Substitutions in a minibinder against NADH-quinone oxidoreductase

The target was NADH-quinone oxidoreductase from Bacillota, possibly a single domain of it.

Target sequence: MESNQVMKQIKEKYQQVEILDNHLLVPETDIKAVMKELRDAYGYNVLSNETAVDYQEYFEVIYNICRVPEGDMINIKVKIDREKAEIPSVVDIWPSAGWQEREIFDLLGIRFTDHPDMRRILLEDDFEGHPLRRDFKWVGGRD

Starting binder sequence: ERERERERREEVIEILRELHEIKVEAIRREEKKQKKGGGGGDSTFFFFFLLFLFAAFRLFLIAALRGDDDDPKLLFLFLKIMKRFLKKQ

A model of the two together, with the target as the first chain:
Amino acid sequence: MESNQVMKQIKEKYQQVEILDNHLLVPETDIKAVMKELRDAYGYNVLSNETAVDYQEYFEVIYNICRVPEGDMINIKVKIDREKAEIPSVVDIWPSAGWQEREIFDLLGIRFTDHPDMRRILLEDDFEGHPLRRDFKWVGGRD
Amino acid sequence: ERERERERREEVIEILRELHEIKVEAIRREEKKQKKGGGGGDSTFFFFFLLFLFAAFRLFLIAALRGDDDDPKLLFLFLKIMKRFLKKQ
């Protein structure tokens, strides 16, 4: 089954999912169910990448999942509220999400609920702020 | 000494920002290619390889940032490499 048909079947089952410009836009409330189905029913067995972007008014979490050995990929995006900045973890679906979600937390300050070890991975624990946020300011001159 | 260390941290953070922008742009370009071409196998492999390089470099980055004085040369070299890969995508 081709990836574009997989996306259509997901939208038929999850009415709030949108198919946009060759990716799925999934509400935060559906993300765990959608991703589990993509892995279990459609065979997307690899999470190649998980990252996020600060669009100022909201954060967007981006997932690139693929099927091995078939080699095709689906992009999934979730818009989340910038102030709450929370989304369910997918580490229980793809273990490689573990370190990737820690990086997103470290650099952008998005927390992943039910993640087994949600803490910084690149920056020191006492670093102030999240440097990939668009409103990040260097803390200077605090005596 | 403290000023020199702060300047190094700021330089590392700016390199991380540039790497992030490169990754996001690479994702956008791959998305467009799949829309137009319906999935060229060589293009998808190149994108997977690029994502692999980001992942492998992260482990190296953790070691470098938590190790010695830490010279950002490796971050800068990686940034140059990724810029070249983005041009080829």

Every structure and every effect on binding described here was predicted by computer, and none was measured.

1. Changing the starting binder from K to R at position 35 and R to K at position 66 was computed to be neutral. On helix 1, R35 kept the salt bridge to target D21 and added packing against target N22. On helix 2, position 66 only grazed the target either way. Both substitutions preserved the charge, and the starting design remained the baseline.

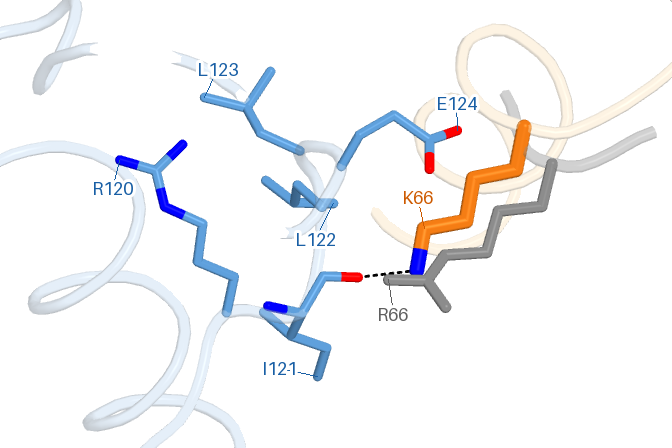
R to K at position 66 near target I121, L122 and L123, with the old side chain gray, the new one orange and target residues blue. The close-ups each come from a single predicted structure, whose polar contacts are dashed; some don't hold up in repeat predictions, and the text doesn't count them.

2. A to V at position 55, on helix 2, made no appreciable computed difference. Alanine and valine both rested against target W99, so there seemed to be room for a branched side chain but no reward for it. The baseline stayed.

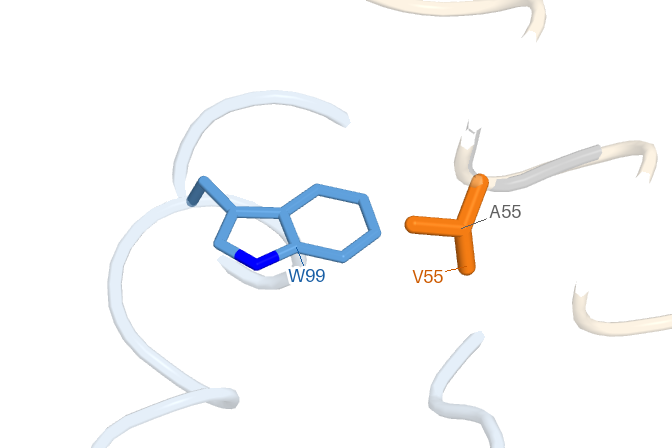
A to V at position 55, beside target W99.

3. Together, E to L at position 31 and L to Y at position 61 were computed to be unfavorable. Binder E31 had hydrogen-bonded to target H23 and formed a salt bridge with target K77. Leucine could do neither, though it packed on target N75 and made a backbone hydrogen bond to target N22. Position 61 skimmed target L122 before and after, so the lost acid was the likelier cause.

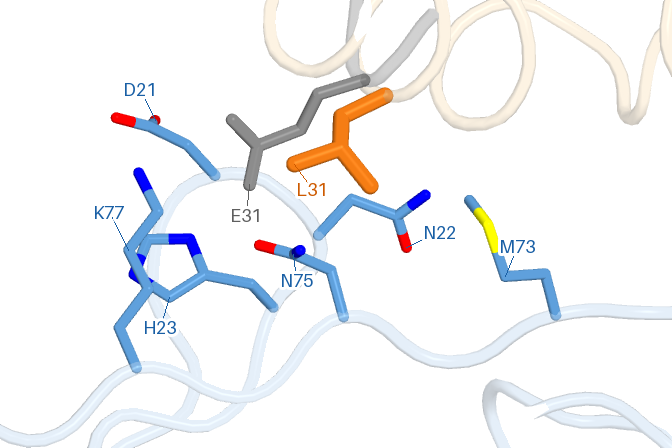
E to L at position 31, with target N22, H23, N75 and K77.

4. The design with E to R at position 10 and L to K at position 65 was computed to be favorable and became the baseline. Position 10 still packed on target W138, and position 65 still only brushed target L122. New packing appeared elsewhere: binder I13 on target L123, binder L51 on target N64 and binder L59 on target W99. Added positive charge may have suited the acidic surroundings, including target E124, but neither substitution could be credited alone.

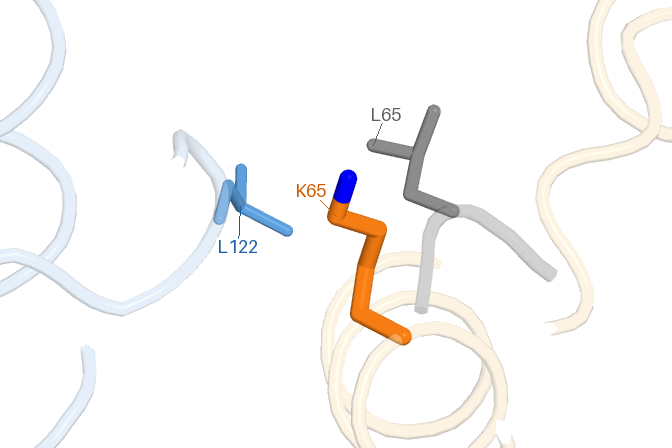
L to K at position 65, next to target L122.

5. R to K at position 9, I to F at position 27 and E to I at position 31 were computed to be strongly unfavorable, leaving no reliable placement of the binder. In the baseline, R9 paired with target E124 and lay on target F127, I27 packed on target I62, and E31 bonded to target N75 and K77. Crowding at 27 and loss of the acid at 31 were plausible causes, but there were no new contacts to interpret.

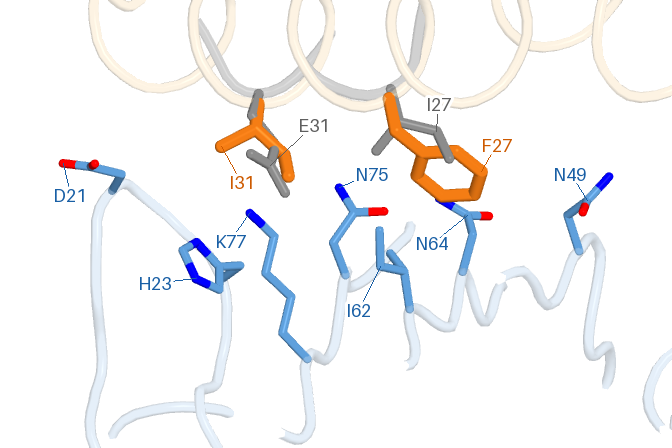
I to F at position 27 and E to I at position 31, with target I62, N75 and K77.

6. Combining E to K at position 5, E to F at position 30 and F to M at position 48 was computed to be favorable, and all three entered the baseline. K5 made no lasting contact but removed a negative charge near target E124. F30 packed on target M73, where the glutamate had held nothing steadily. The flexible M48 kept target C66 and M73 while exchanging target S48 for G71, and binder K65 settled onto target L122. Less repulsion and better nonpolar cover of target M73 could both have helped.

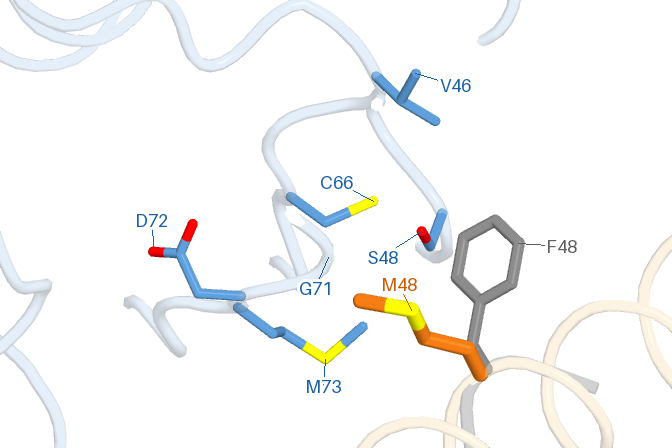
F to M at position 48, among target S48, C66, G71 and M73.

7. E to D at position 31, L to I at position 59 and K to Y at position 65 were jointly computed to be unfavorable. The shorter D31 kept its hydrogen bonds to target N22 and N75 but lost the salt bridge to target K77. I59 let go of target W99, while Y65 left target L122, stayed on L123 and hydrogen-bonded to E124. The acid's reach may have mattered, though this design did not isolate it.

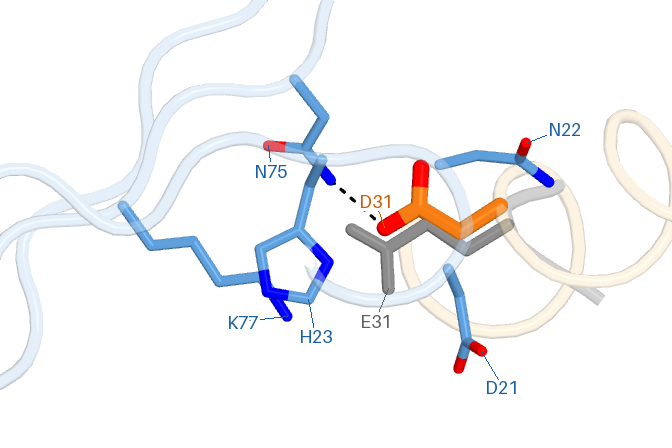
E to D at position 31, near target N22, N75 and K77.

8. The computed effect of R to N at position 6 with T to Y at position 44 was neutral. N6 gave up the arginine's hydrogen bond to the backbone of target G140. Y44 packed on target G71, D72 and M73, which threonine had hardly reached. Either the changes cancelled or neither mattered much, and the baseline was retained.

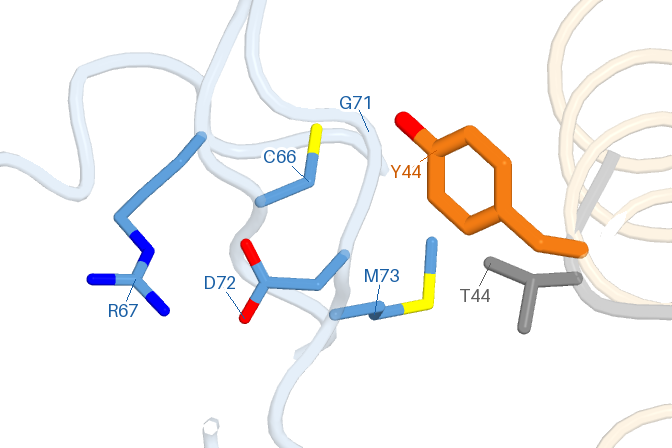
T to Y at position 44, by target G71, D72 and M73.

9. R to W at position 10, I to Q at position 27 and E to S at position 31 were computed to be highly unfavorable. W10 packed on target W138 and R142, and Q27 stayed on target I62 while adding hydrogen bonds to target N64 and N75. However, S31 lost the salt bridge to target K77, and binder K23 came away from target N49. Burying a polar amide is costly, and the new bonds apparently did not make up for these losses.

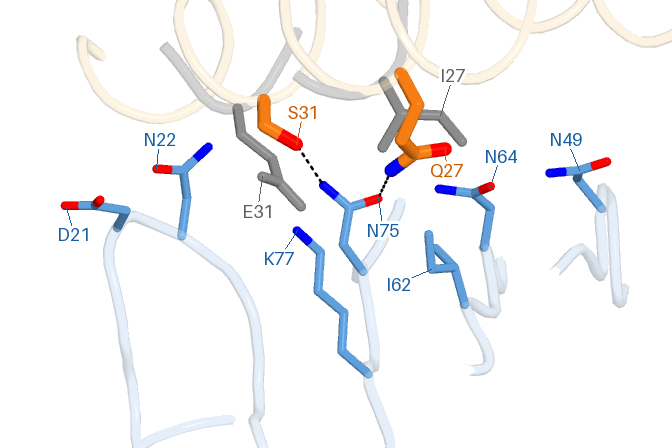
I to Q at position 27 and E to S at position 31, with target I62, N64, N75 and K77.

10. A design carrying R to D at position 10, R to N at position 58 and I to V at position 62 was computed to be unfavorable. D10 still touched target W138. On helix 2, N58 stayed on target W99 but reduced the salt bridge with target E103 to a hydrogen bond, and V62 kept target I121 while losing L122. Binder R9 also lost its pairing with target E124, so weaker charge complementarity was a reasonable explanation.

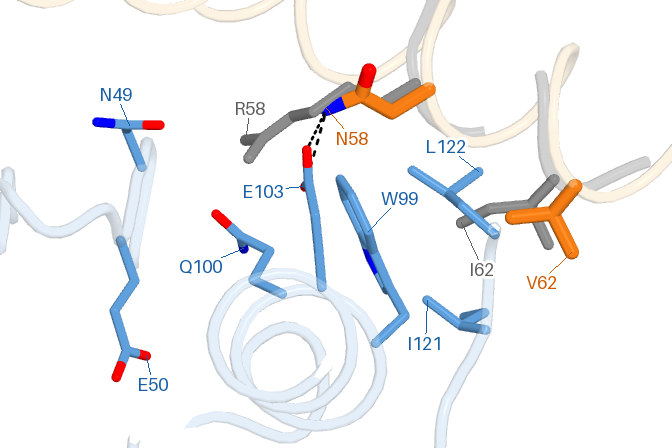
R to N at position 58 and I to V at position 62, with target W99, E103, I121 and L122.

11. On its own, R to L at position 58 was computed to be unfavorable. Leucine preserved the packing on target W99 but could not pair with target E103. The binder shifted: its K23 left target N49 and T51 to pair with E103 instead, and its V24 lost target V53. This suggested that the arginine's charge helped hold both helices in place.

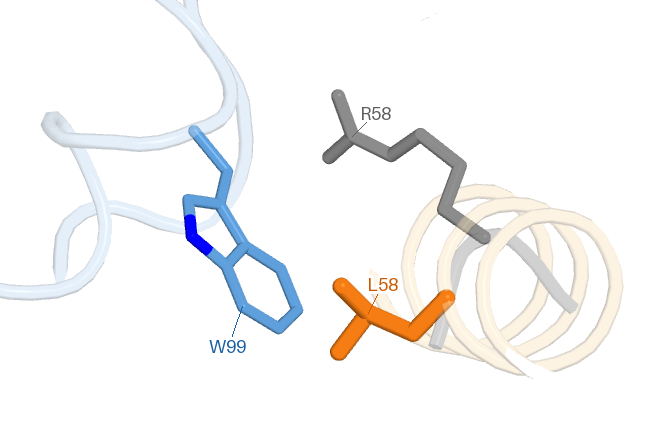
R to L at position 58 beside target W99, with the old binder superimposed on the new pose.

12. L to E at position 51 was also computed to be unfavorable. The leucine, on helix 2, had packed on target N49, N64 and M73, whereas glutamate packed only on target S48. Binder M48 lost target M73, and binder A55 lost target W99. Despite the nearby asparagines, this site seemed to need a nonpolar side chain, probably because a charge there would be partly stripped of water.

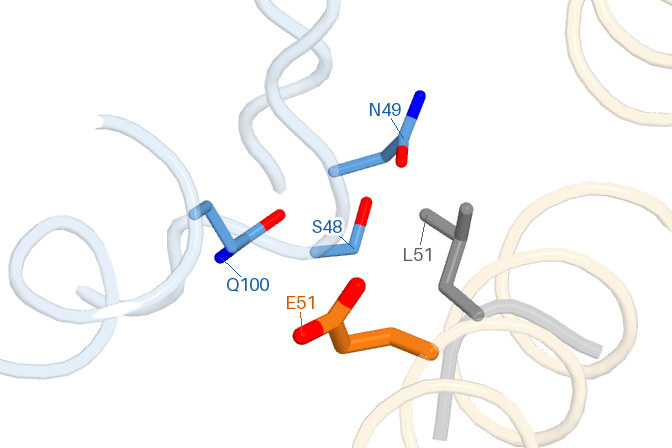
L to E at position 51 near target S48 and N49, with the old binder superimposed on the new pose.

13. R to N at position 10 was computed to be neutral, and the arginine stayed. Asparagine packed on target W138, as had every residue tried here. The positive charge therefore looked dispensable, although removing the original glutamate might still have helped in design 4.

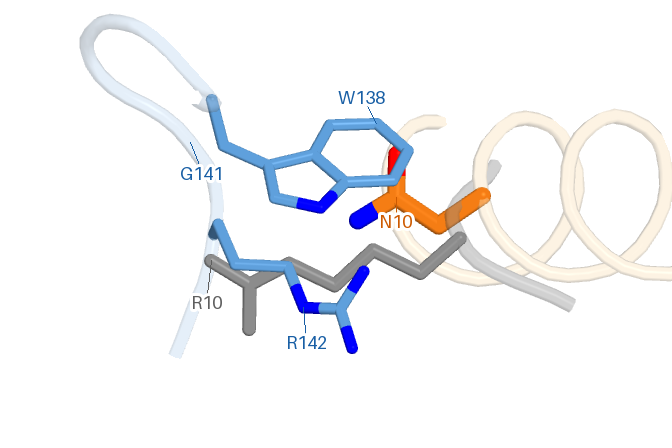
R to N at position 10, with target W138, G141 and R142.

14. For K to R at position 65, the computed result matched the baseline, which was kept. Lysine had packed on target L122 and L123, while arginine hydrogen-bonded to the backbone of target I121. Binder I62 also lost target L122. The two basic residues appeared to offer different but comparable ways of meeting this loop.

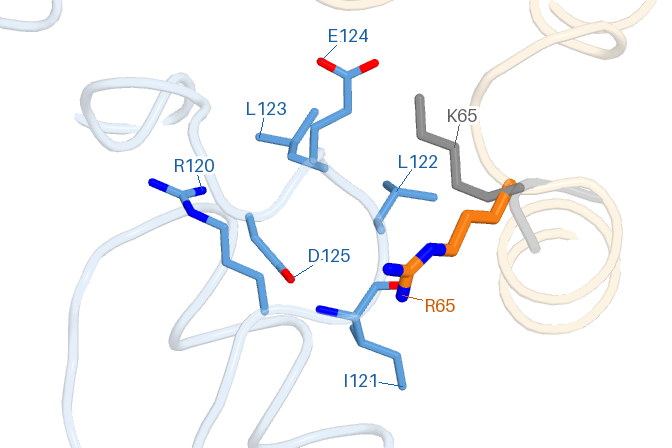
K to R at position 65, along target I121, L122 and L123.

15. Q to L at position 34, L to P at position 51 and R to Y at position 58 were computed to be unfavorable as a set. L34 still packed on target N22 but lost the backbone hydrogen bond to it. P51 traded the leucine's contacts for target S48, and proline tends to disrupt a helix. Y58 packed on target W99, E103 and L122, yet offered E103 a hydrogen bond in place of a salt bridge. As in design 11, binder K23 moved from target N49 to E103.

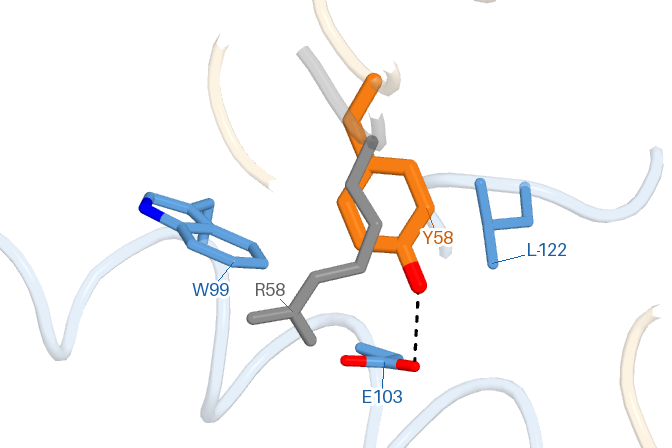
R to Y at position 58 with target W99, E103 and L122, the old binder superimposed on the new pose.

16. Shortening I to V at position 27 was computed to be unfavorable. Isoleucine had packed on target I62, which valine scarcely reached. Binder K23 lost target N49 and binder E31 lost its backbone bond to target N22, although binder Q34 gained hydrogen bonds. Close nonpolar fit at 27 seemed to support the neighboring polar contacts on helix 1.

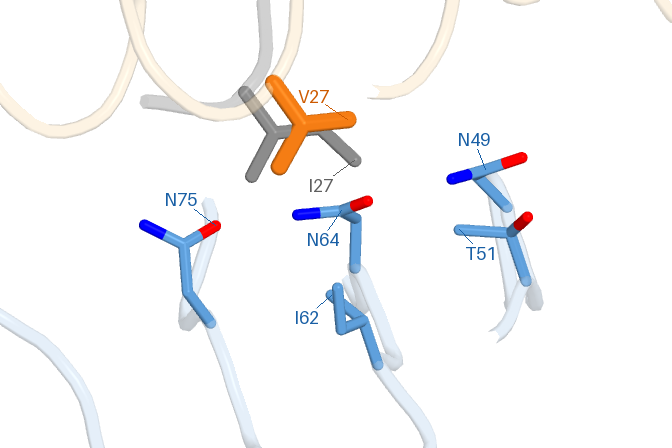
I to V at position 27, facing target N49, I62 and N64.

17. F to Y at position 47, on helix 2, was computed to be unfavorable. Phenylalanine had packed on target M73, but tyrosine made only glancing contact, and binder I62 lost target L122. Gains elsewhere, including a salt bridge from binder K5 to target E124, did not compensate. The added hydroxyl may have been hard to accommodate beside the methionine.

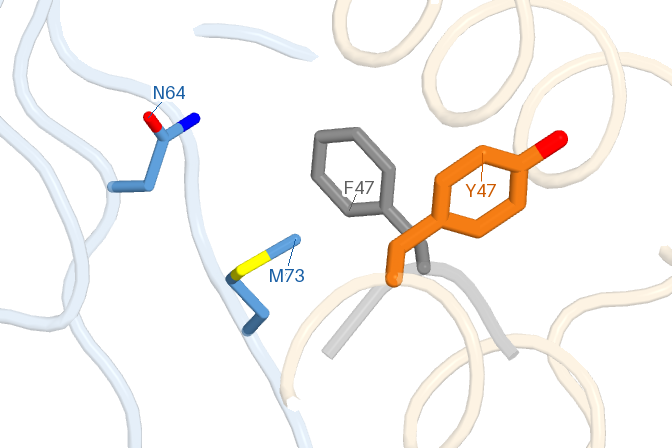
F to Y at position 47, near target N64 and M73.

18. L to F at position 16 with K to E at position 35 was computed to be neutral and was not adopted. Either residue at 16 lay just at the edge of target L132. E35 replaced the salt bridge to target D21 with a nearby like charge. That this was tolerated suggested the bridge contributed little, perhaps because it was exposed to water.

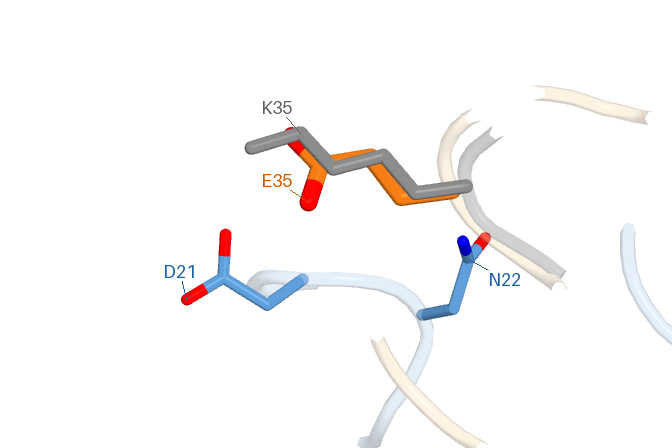
K to E at position 35, near target D21 and N22.

19. L to A at position 59 was computed to be favorable and became the baseline. The leucine had packed on target W99, which alanine hardly touched. Binder I62 moved from target L122 onto W99, binder R58 gained packing on target Q100, and binder A55 lost W99. The smaller side chain may have let helix 2 sit more comfortably, which would also fit the lack of benefit from the equally bulky isoleucine in design 7.

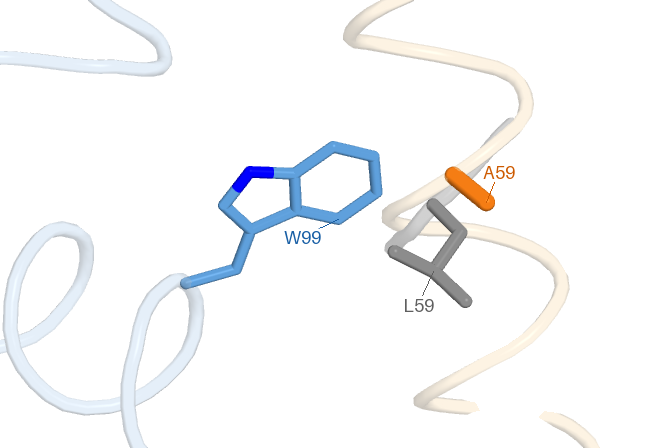
L to A at position 59, beside target W99.

Design 19 was the best overall. It carried the substitutions from designs 4, 6 and 19, had a confidently predicted interface, and was computed to be far more favorable than the starting binder.

Final binder sequence: ERERKRERRREVIEILRELHEIKVEAIRRFEKKQKKGGGGGDSTFFFMFLLFLFAAFRAFLIAAKRGDDDDPKLLFLFLKIMKRFLKKQ

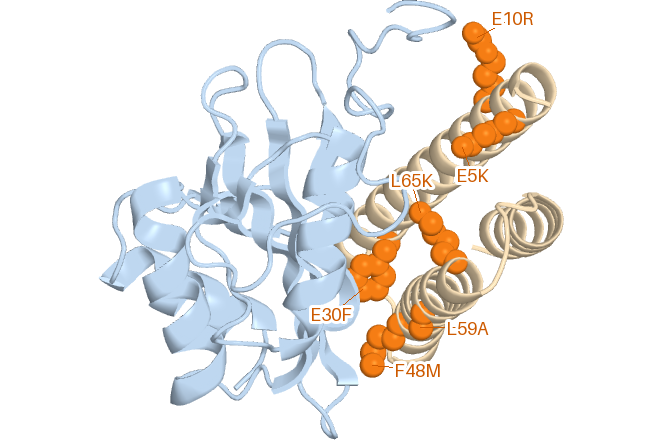
The final complex, with the target pale blue, the binder pale orange and the side chains that differ from the start as orange spheres.

The predictions favored a closely fitted nonpolar center on the target's strands: binder I27 against target I62, and binder F47 and L51 against target M73 and N64. Binder F30 and M48 extended that cover, though they were introduced together. Around the center, the predictions favored long charged side chains, most clearly binder R58 paired with target E103. Binder E31 paired with target K77 also appeared important, but was only ever changed alongside other positions.

Binder K23 on target N49 was often lost in unfavorable designs. Binder I13, R17 and H20 held the target's loop around P131 and L132, but were never varied. Near target W99, the predictions preferred a small residue at binder position 59, and near target L122 either lysine or arginine served at position 65. Binder positions 10, 35 and 55 tolerated some change.

The predictions argued against shrinking binder position 27, putting a charge at 51, adding a hydroxyl at 47, or removing the charge at 58 and probably at 31. Extra contacts alone did not make a design better, and one clear gain came from making a side chain smaller.